Fitting a small binder to the strands of an acetyltransferase

An exposed beta strand poses two chemical problems at once. Its backbone offers hydrogen bonds that a partner must meet with the right geometry, while its side chains need compatible neighbors in exchange for the water they lose. Here the strands belonged to an acetyltransferase from Actinomycetes, and the partner was a 94-residue minibinder. All structures and binding outcomes below were computed, not measured.

Target sequence: MAAGNRWDVGPDAVVTVGPRTYVSPDCTVVSTQGVSIGADCAIGWGVQIVDDDFHRHGSGGHVPDGPSSAPITIGDHVWVGSRAMIFKGVTIADGCIVAGGAVVTRSVEEPRSMVAGSPARVVRSDVDWT

Starting binder: EFLSLWLVYFRDSDGSVTLELEIDGVSVEIDPDGKITVSKDDDDDDDDDDLDVTASIDDNGTAHIRIRRKDSDTTFELRLDLNTGSLSLDFSDN

The binder's first strand paired with the target from Asn5 to Val9, and its eighth strand ran along target Val15 to Val17. A script chose the changes, always in the binder and always on the best design so far.

The first variant changed Leu5 to Ile and Leu87 to Trp. These leucines lay against target Trp7 and Val17, respectively. With both changes in place, predicted binding was about the same, so the starting design stayed. The new tryptophan reached both target residues, but binder positions 5 and 89 lost packing, perhaps cancelling the gain.

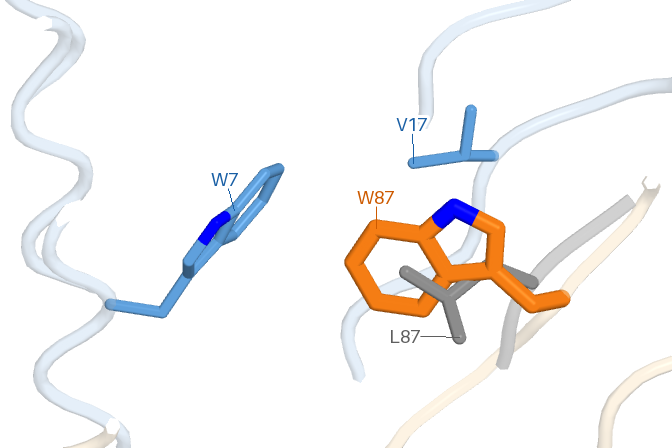
Leu87 to Trp beside target Trp7 and Val17, with the old side chain gray, the new one orange and target residues blue. The close-ups each come from a single predicted structure, whose polar contacts are dashed; the discussion ignores those that don't recur across predictions.

Next came Val8 to Ser, Ser86 to Pro, Leu87 to Gln and Phe91 to Met. On the target, Val8 had grazed Ala2 and Gly4, Ser86 and Leu87 had met Val17, and Phe91 had covered Val9 to Pro11. The modelled complex was less stable, with no reliable pose. Proline lacks a backbone NH and may have disturbed the strand.

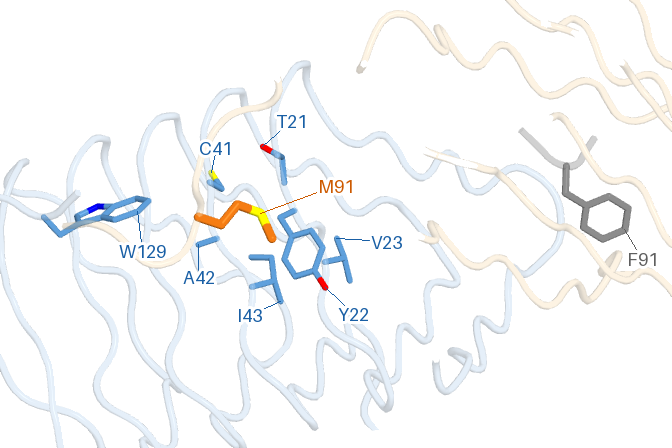
Phe91 to Met, overlaid on the earlier pose, with target residues including Thr21, Tyr22 and Val23.

Another variant combined Leu3 to Val, Gly85 to Gln, Phe91 to Ile and Ser92 to Asp. Leu3 and Phe91 had contacted target Val9, while Gly85 and Ser92 had brushed target Gly18 and Asp12. The set was expected to weaken the complex greatly. Its placement was uncertain, leaving no contacts to explain why.

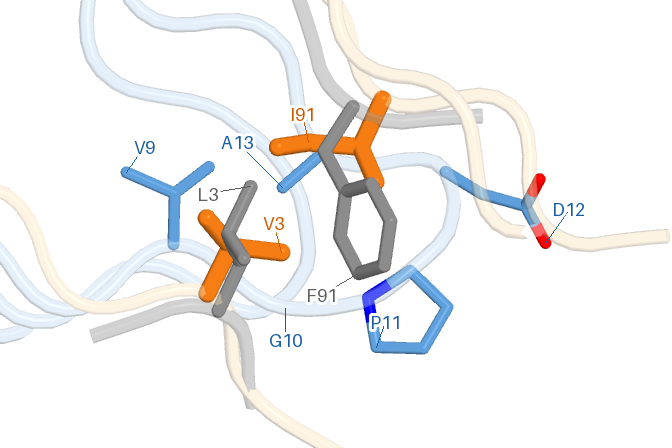
Phe91 to Ile and Leu3 to Val near target Val9 through Ala13.

Leu7 to Arg and Leu87 to Val replaced leucines resting on target Trp7 and Val17. The complex was predicted to form far less readily, and no dependable arrangement emerged. Adding charge and shortening a side chain plausibly left this hydrophobic surface poorly covered.

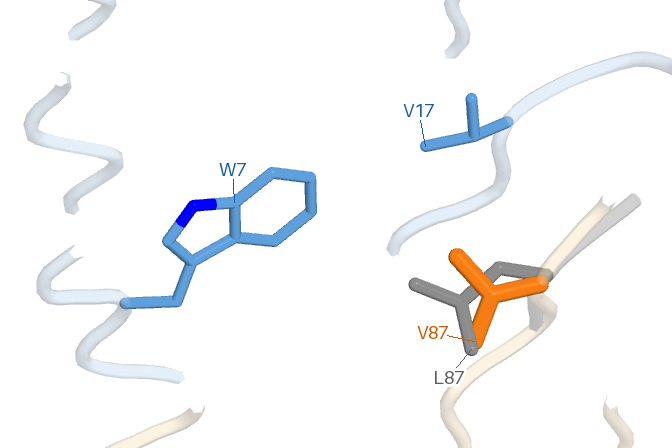
Leu87 to Val beside target Trp7 and Val17.

Leu3 to Gln, Leu7 to His, Leu87 to Phe and Leu89 to Ala altered residues paired with target Val9, Trp7, Val17 and Val15, respectively. The computed hold was much looser, and the pose unresolved. Losing so much aliphatic packing together was a likely cause.

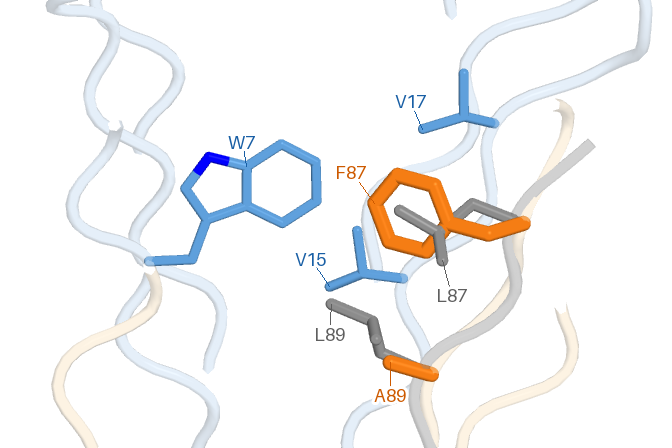
Leu87 to Phe and Leu89 to Ala, overlaid on the earlier pose, with target Trp7, Val15 and Val17.

Ser86 to Asn came with Phe91 to Glu. The serine had hydrogen-bonded to the backbone of target Val17, and the ring had covered target Val9 to Pro11. Predicted association was strongly disfavored relative to the start, with no trustworthy pose. A carboxylate may have been costly beside nonpolar groups and backbone carbonyls.

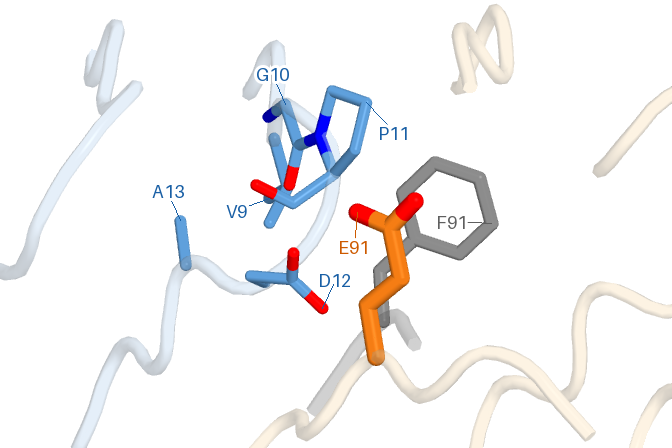
Phe91 to Glu, overlaid on the earlier pose, with target Val9 through Ala13.

Leu87 to Ala and Ser92 to Met changed one residue lying on target Val17 and another skimming target Asp12. With these in place, modelled binding was weaker and the geometry uncertain. Alanine may have been too short to replace leucine's packing, though its effect was not isolated.

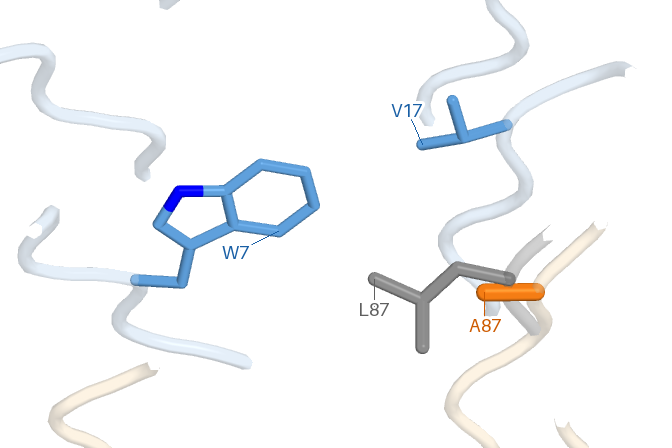
Leu87 to Ala beside target Trp7 and Val17.

Ser86 to Asn was then tried alone. Besides bonding to target Val17, the serine had nestled against target Pro19. The predicted complex was less stable and could not be placed reliably. A larger polar group probably fitted poorly so near the target backbone.

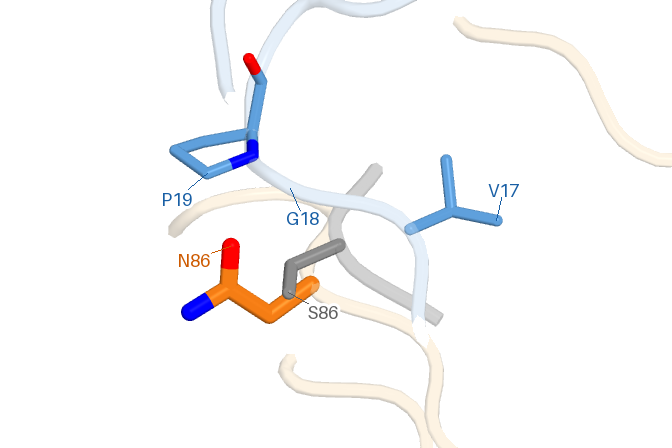
Ser86 to Asn near target Val17, Gly18 and Pro19.

Ser86 to Ala removed the hydroxyl that bonded to target Val17. This was expected to strengthen the complex greatly, and it became the best design so far. Ala86 sat against target Gly18 and Pro19. Farther away, binder Phe76 and Leu89 gained contact with target Val9, while Leu5 lost packing and Phe91 lost its backbone bonds to the target. The spot apparently suited a small nonpolar group, and serine's hydrogen bond may not have repaid the cost of shedding water.

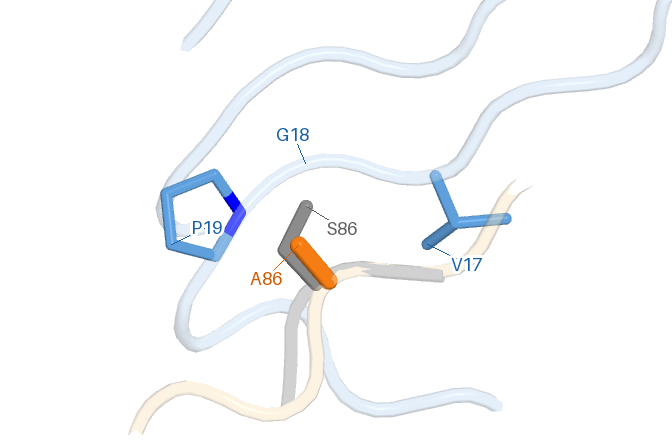
Ser86 to Ala near target Val17, Gly18 and Pro19.

On that background came Phe2 to Ile, Trp6 to Asn, Leu7 to Tyr and Gly85 to Trp. Phe2 had spanned a patch including target Val9, Thr32 and Phe54. Trp6 and Leu7 had lined target Gly4 to Trp7, and Gly85 had lain near target Gly18. The complex was predicted to form far less readily, without a clear pose. Lost aromatic packing or added bulk could have been responsible.

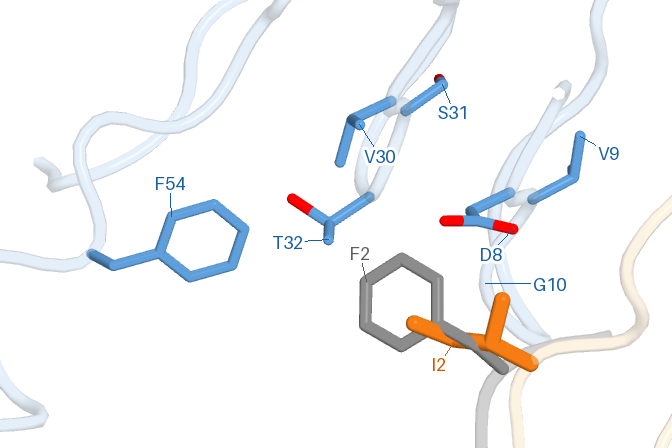
Phe2 to Ile among target residues including Val9, Thr32 and Phe54.

Glu1 to Gly removed a side chain that only brushed target Pro11. The computed hold was looser. Gly1 made little contact, and binder Phe76 and Leu89 left target Val9, although Leu5's packing and Phe91's backbone bonds returned. The cost may have come from this wider shift.

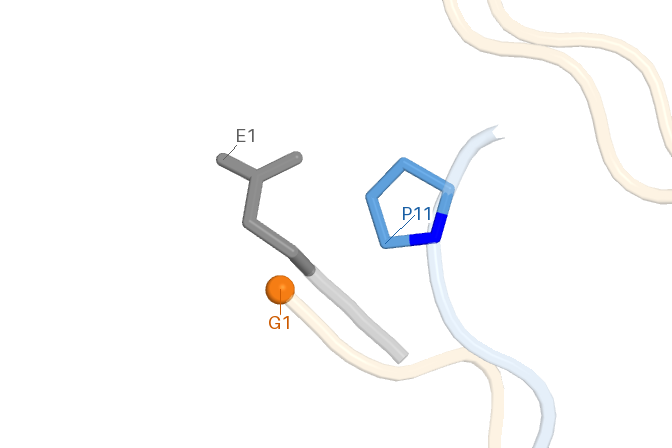
Glu1 to Gly beside target Pro11.

The next variant carried Leu3 to Val, Phe10 to Lys, Glu20 to Arg and Phe91 to Asn. Leu3 had paired with target Val9 and Phe91 had covered target Val9 to Pro11, while the other two had no lasting target contact. Predicted association was favored over the best design so far, and all four changes were kept.

Val3 preserved the pairing, and Lys10 and Arg20 stayed off the interface. Asn91 hydrogen-bonded through its side chain to the backbone of target Val9 and Gly10, and through its own backbone to target Asp12 and Ala13. Binder Leu5 regained target Trp7, while Phe2 lost target Val30. An amide can donate hydrogen bonds that Phe, Met, Ile and Glu side chains cannot, which might explain the gain, but no variant tested it alone.

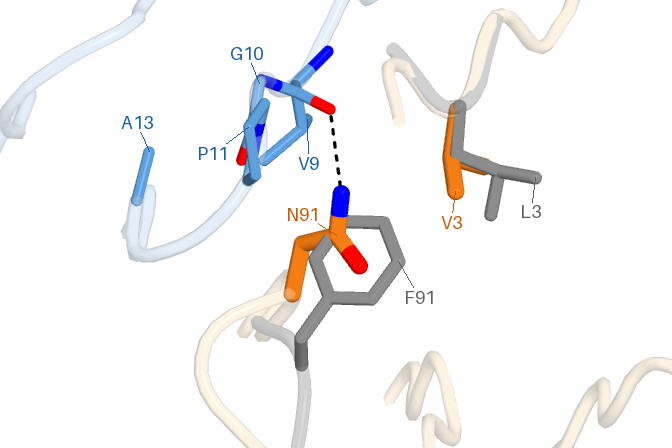
Phe91 to Asn and Leu3 to Val near target Val9, Gly10, Pro11 and Ala13.

Phe2 to Thr, Leu7 to Ala, Glu22 to Asp and Leu89 to Glu followed. Glu22 had no steady target partner, but the others had together covered target Trp7, Val9, Val15 and Phe54. With these changes, predicted binding was far weaker and no pose was convincing. Small or charged replacements probably stripped away hydrophobic contact.

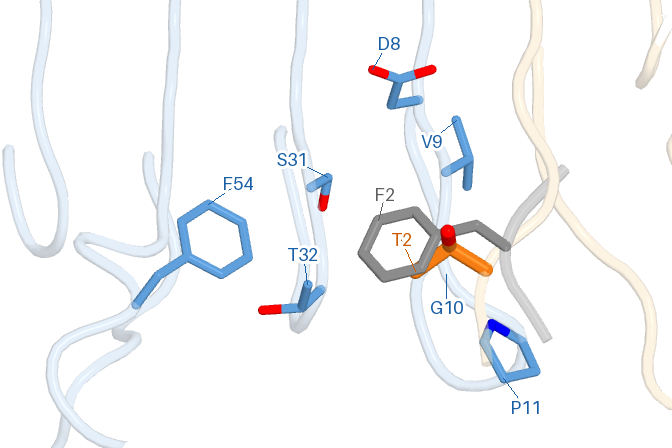
Phe2 to Thr among target residues including Val9, Thr32 and Phe54.

Leu5 to Met changed a residue that both paired with and leaned on target Trp7. The modelled complex was about as stable as before, and leucine stayed. Methionine made the same contacts, suggesting some latitude among similarly sized nonpolar side chains.

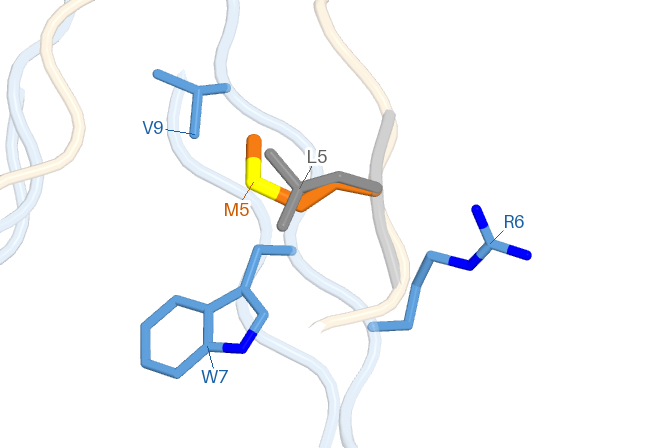
Leu5 to Met near target Arg6, Trp7 and Val9.

Asp90 to Ala and Asp93 to Arg replaced one aspartate lying on target Val14 and another with no steady contact. The pair was expected to leave the complex essentially unchanged and was not kept. Arg93 reached target Pro11 and formed a salt bridge with target Asp12, perhaps offset by reduced packing at binder positions 89 and 90.

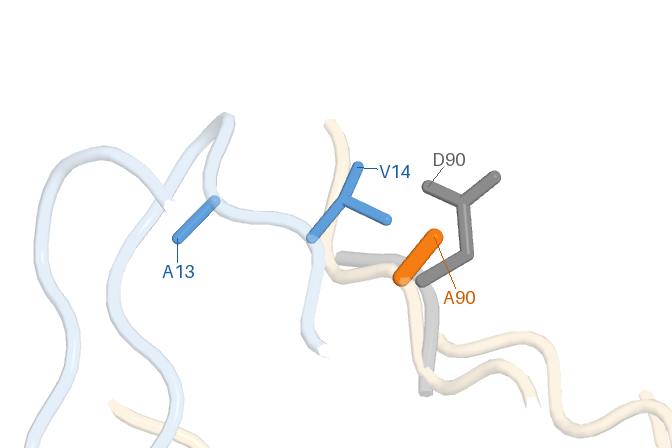
Asp90 to Ala beside target Ala13 and Val14.

Asp93 to Arg was also tried alone, again replacing an aspartate with no regular partner. The complex was predicted to form about as readily, so the change was dropped. Arg93 again met target Pro11 and bridged to target Asp12, now adding a hydrogen bond. No packing was lost this time, so the bridge itself was probably worth little, as is common near flexible, wet chain ends.

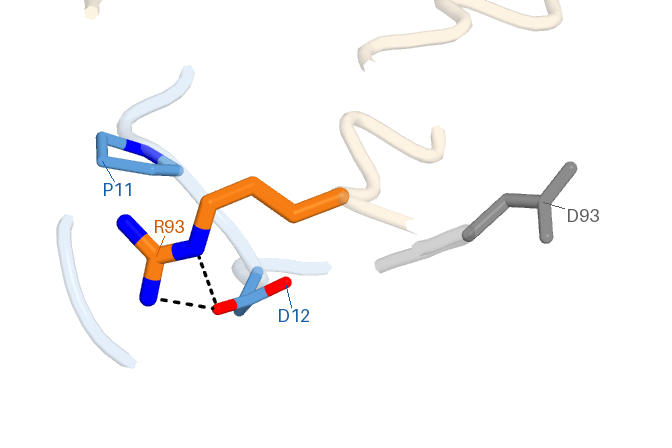
Asp93 to Arg near target Pro11 and Asp12, with the old binder overlaid on the new pose.

Glu1 to Gly and Leu5 to Met came together, at residues that had skimmed target Val9 to Pro11 and rested on target Trp7, respectively. The computed hold was neither tighter nor looser, and neither change was adopted. Contacts stayed the same, hinting that glycine's earlier cost depended on the surrounding sequence.

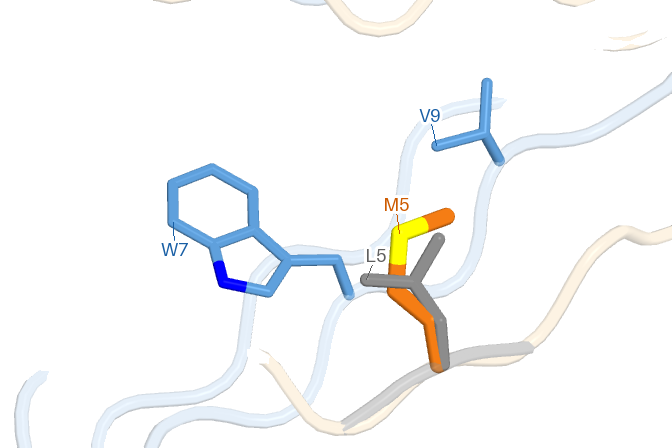
Leu5 to Met beside target Trp7 and Val9.

Glu1 to Gly was also paired with Val8 to Asp. Glu1 had only light contacts, and Val8 had rested on target Ala2. Predicted association was favored over the best design so far, and both changes were kept. Gly1 remained peripheral, while Asp8 lay against target Gly4 and hydrogen-bonded to the backbone and side chain of target Asn5. These bonds plausibly secured the end of the strand pairing, though Asp8 was never tested alone.

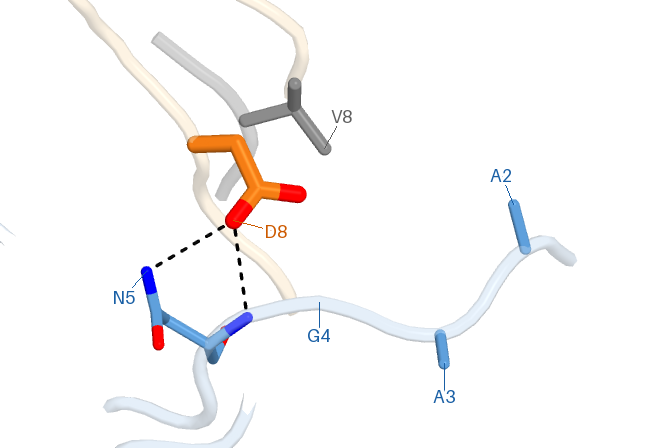
Val8 to Asp near target Ala2 through Asn5.

That variant was the best overall, predicted to bind far better than the start. It carried Glu1 to Gly, Leu3 to Val, Val8 to Asp, Phe10 to Lys, Glu20 to Arg, Ser86 to Ala and Phe91 to Asn.

Final binder: GFVSLWLDYKRDSDGSVTLRLEIDGVSVEIDPDGKITVSKDDDDDDDDDDLDVTASIDDNGTAHIRIRRKDSDTTFELRLDLNTGALSLDNSDN

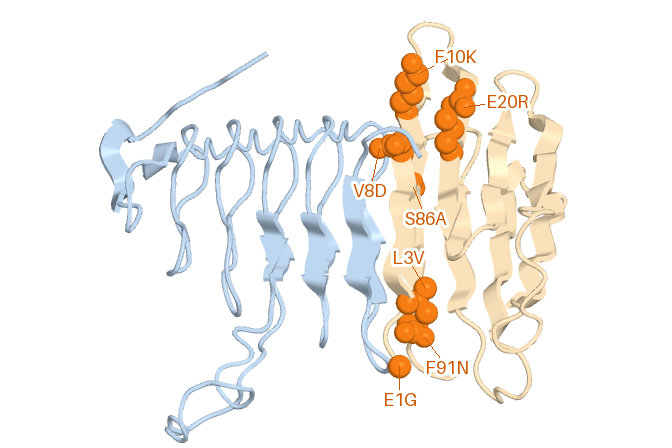
The whole final complex, with the target pale blue, the binder pale orange and side chains that differ from the start as orange spheres.

For this target, the predictions favored two paired binder strands backed by hydrophobic side chains. Binder Leu5, Leu7, Leu87 and Leu89 covered target Trp7, Val9, Val15 and Val17, while the Phe2 ring reached target Thr32 and Phe54. The clearest single preference was for small, nonpolar alanine at binder position 86. Near the strand ends, the favored designs used short polar side chains that bonded to target backbone, Asp8 and Asn91, although both arrived with other changes.

The predictions argued against asparagine at binder position 86, and gave no reward for a salt bridge from position 93. Above all, they disfavored combinations that put small, polar or charged residues at binder positions 2, 7, 87 and 89.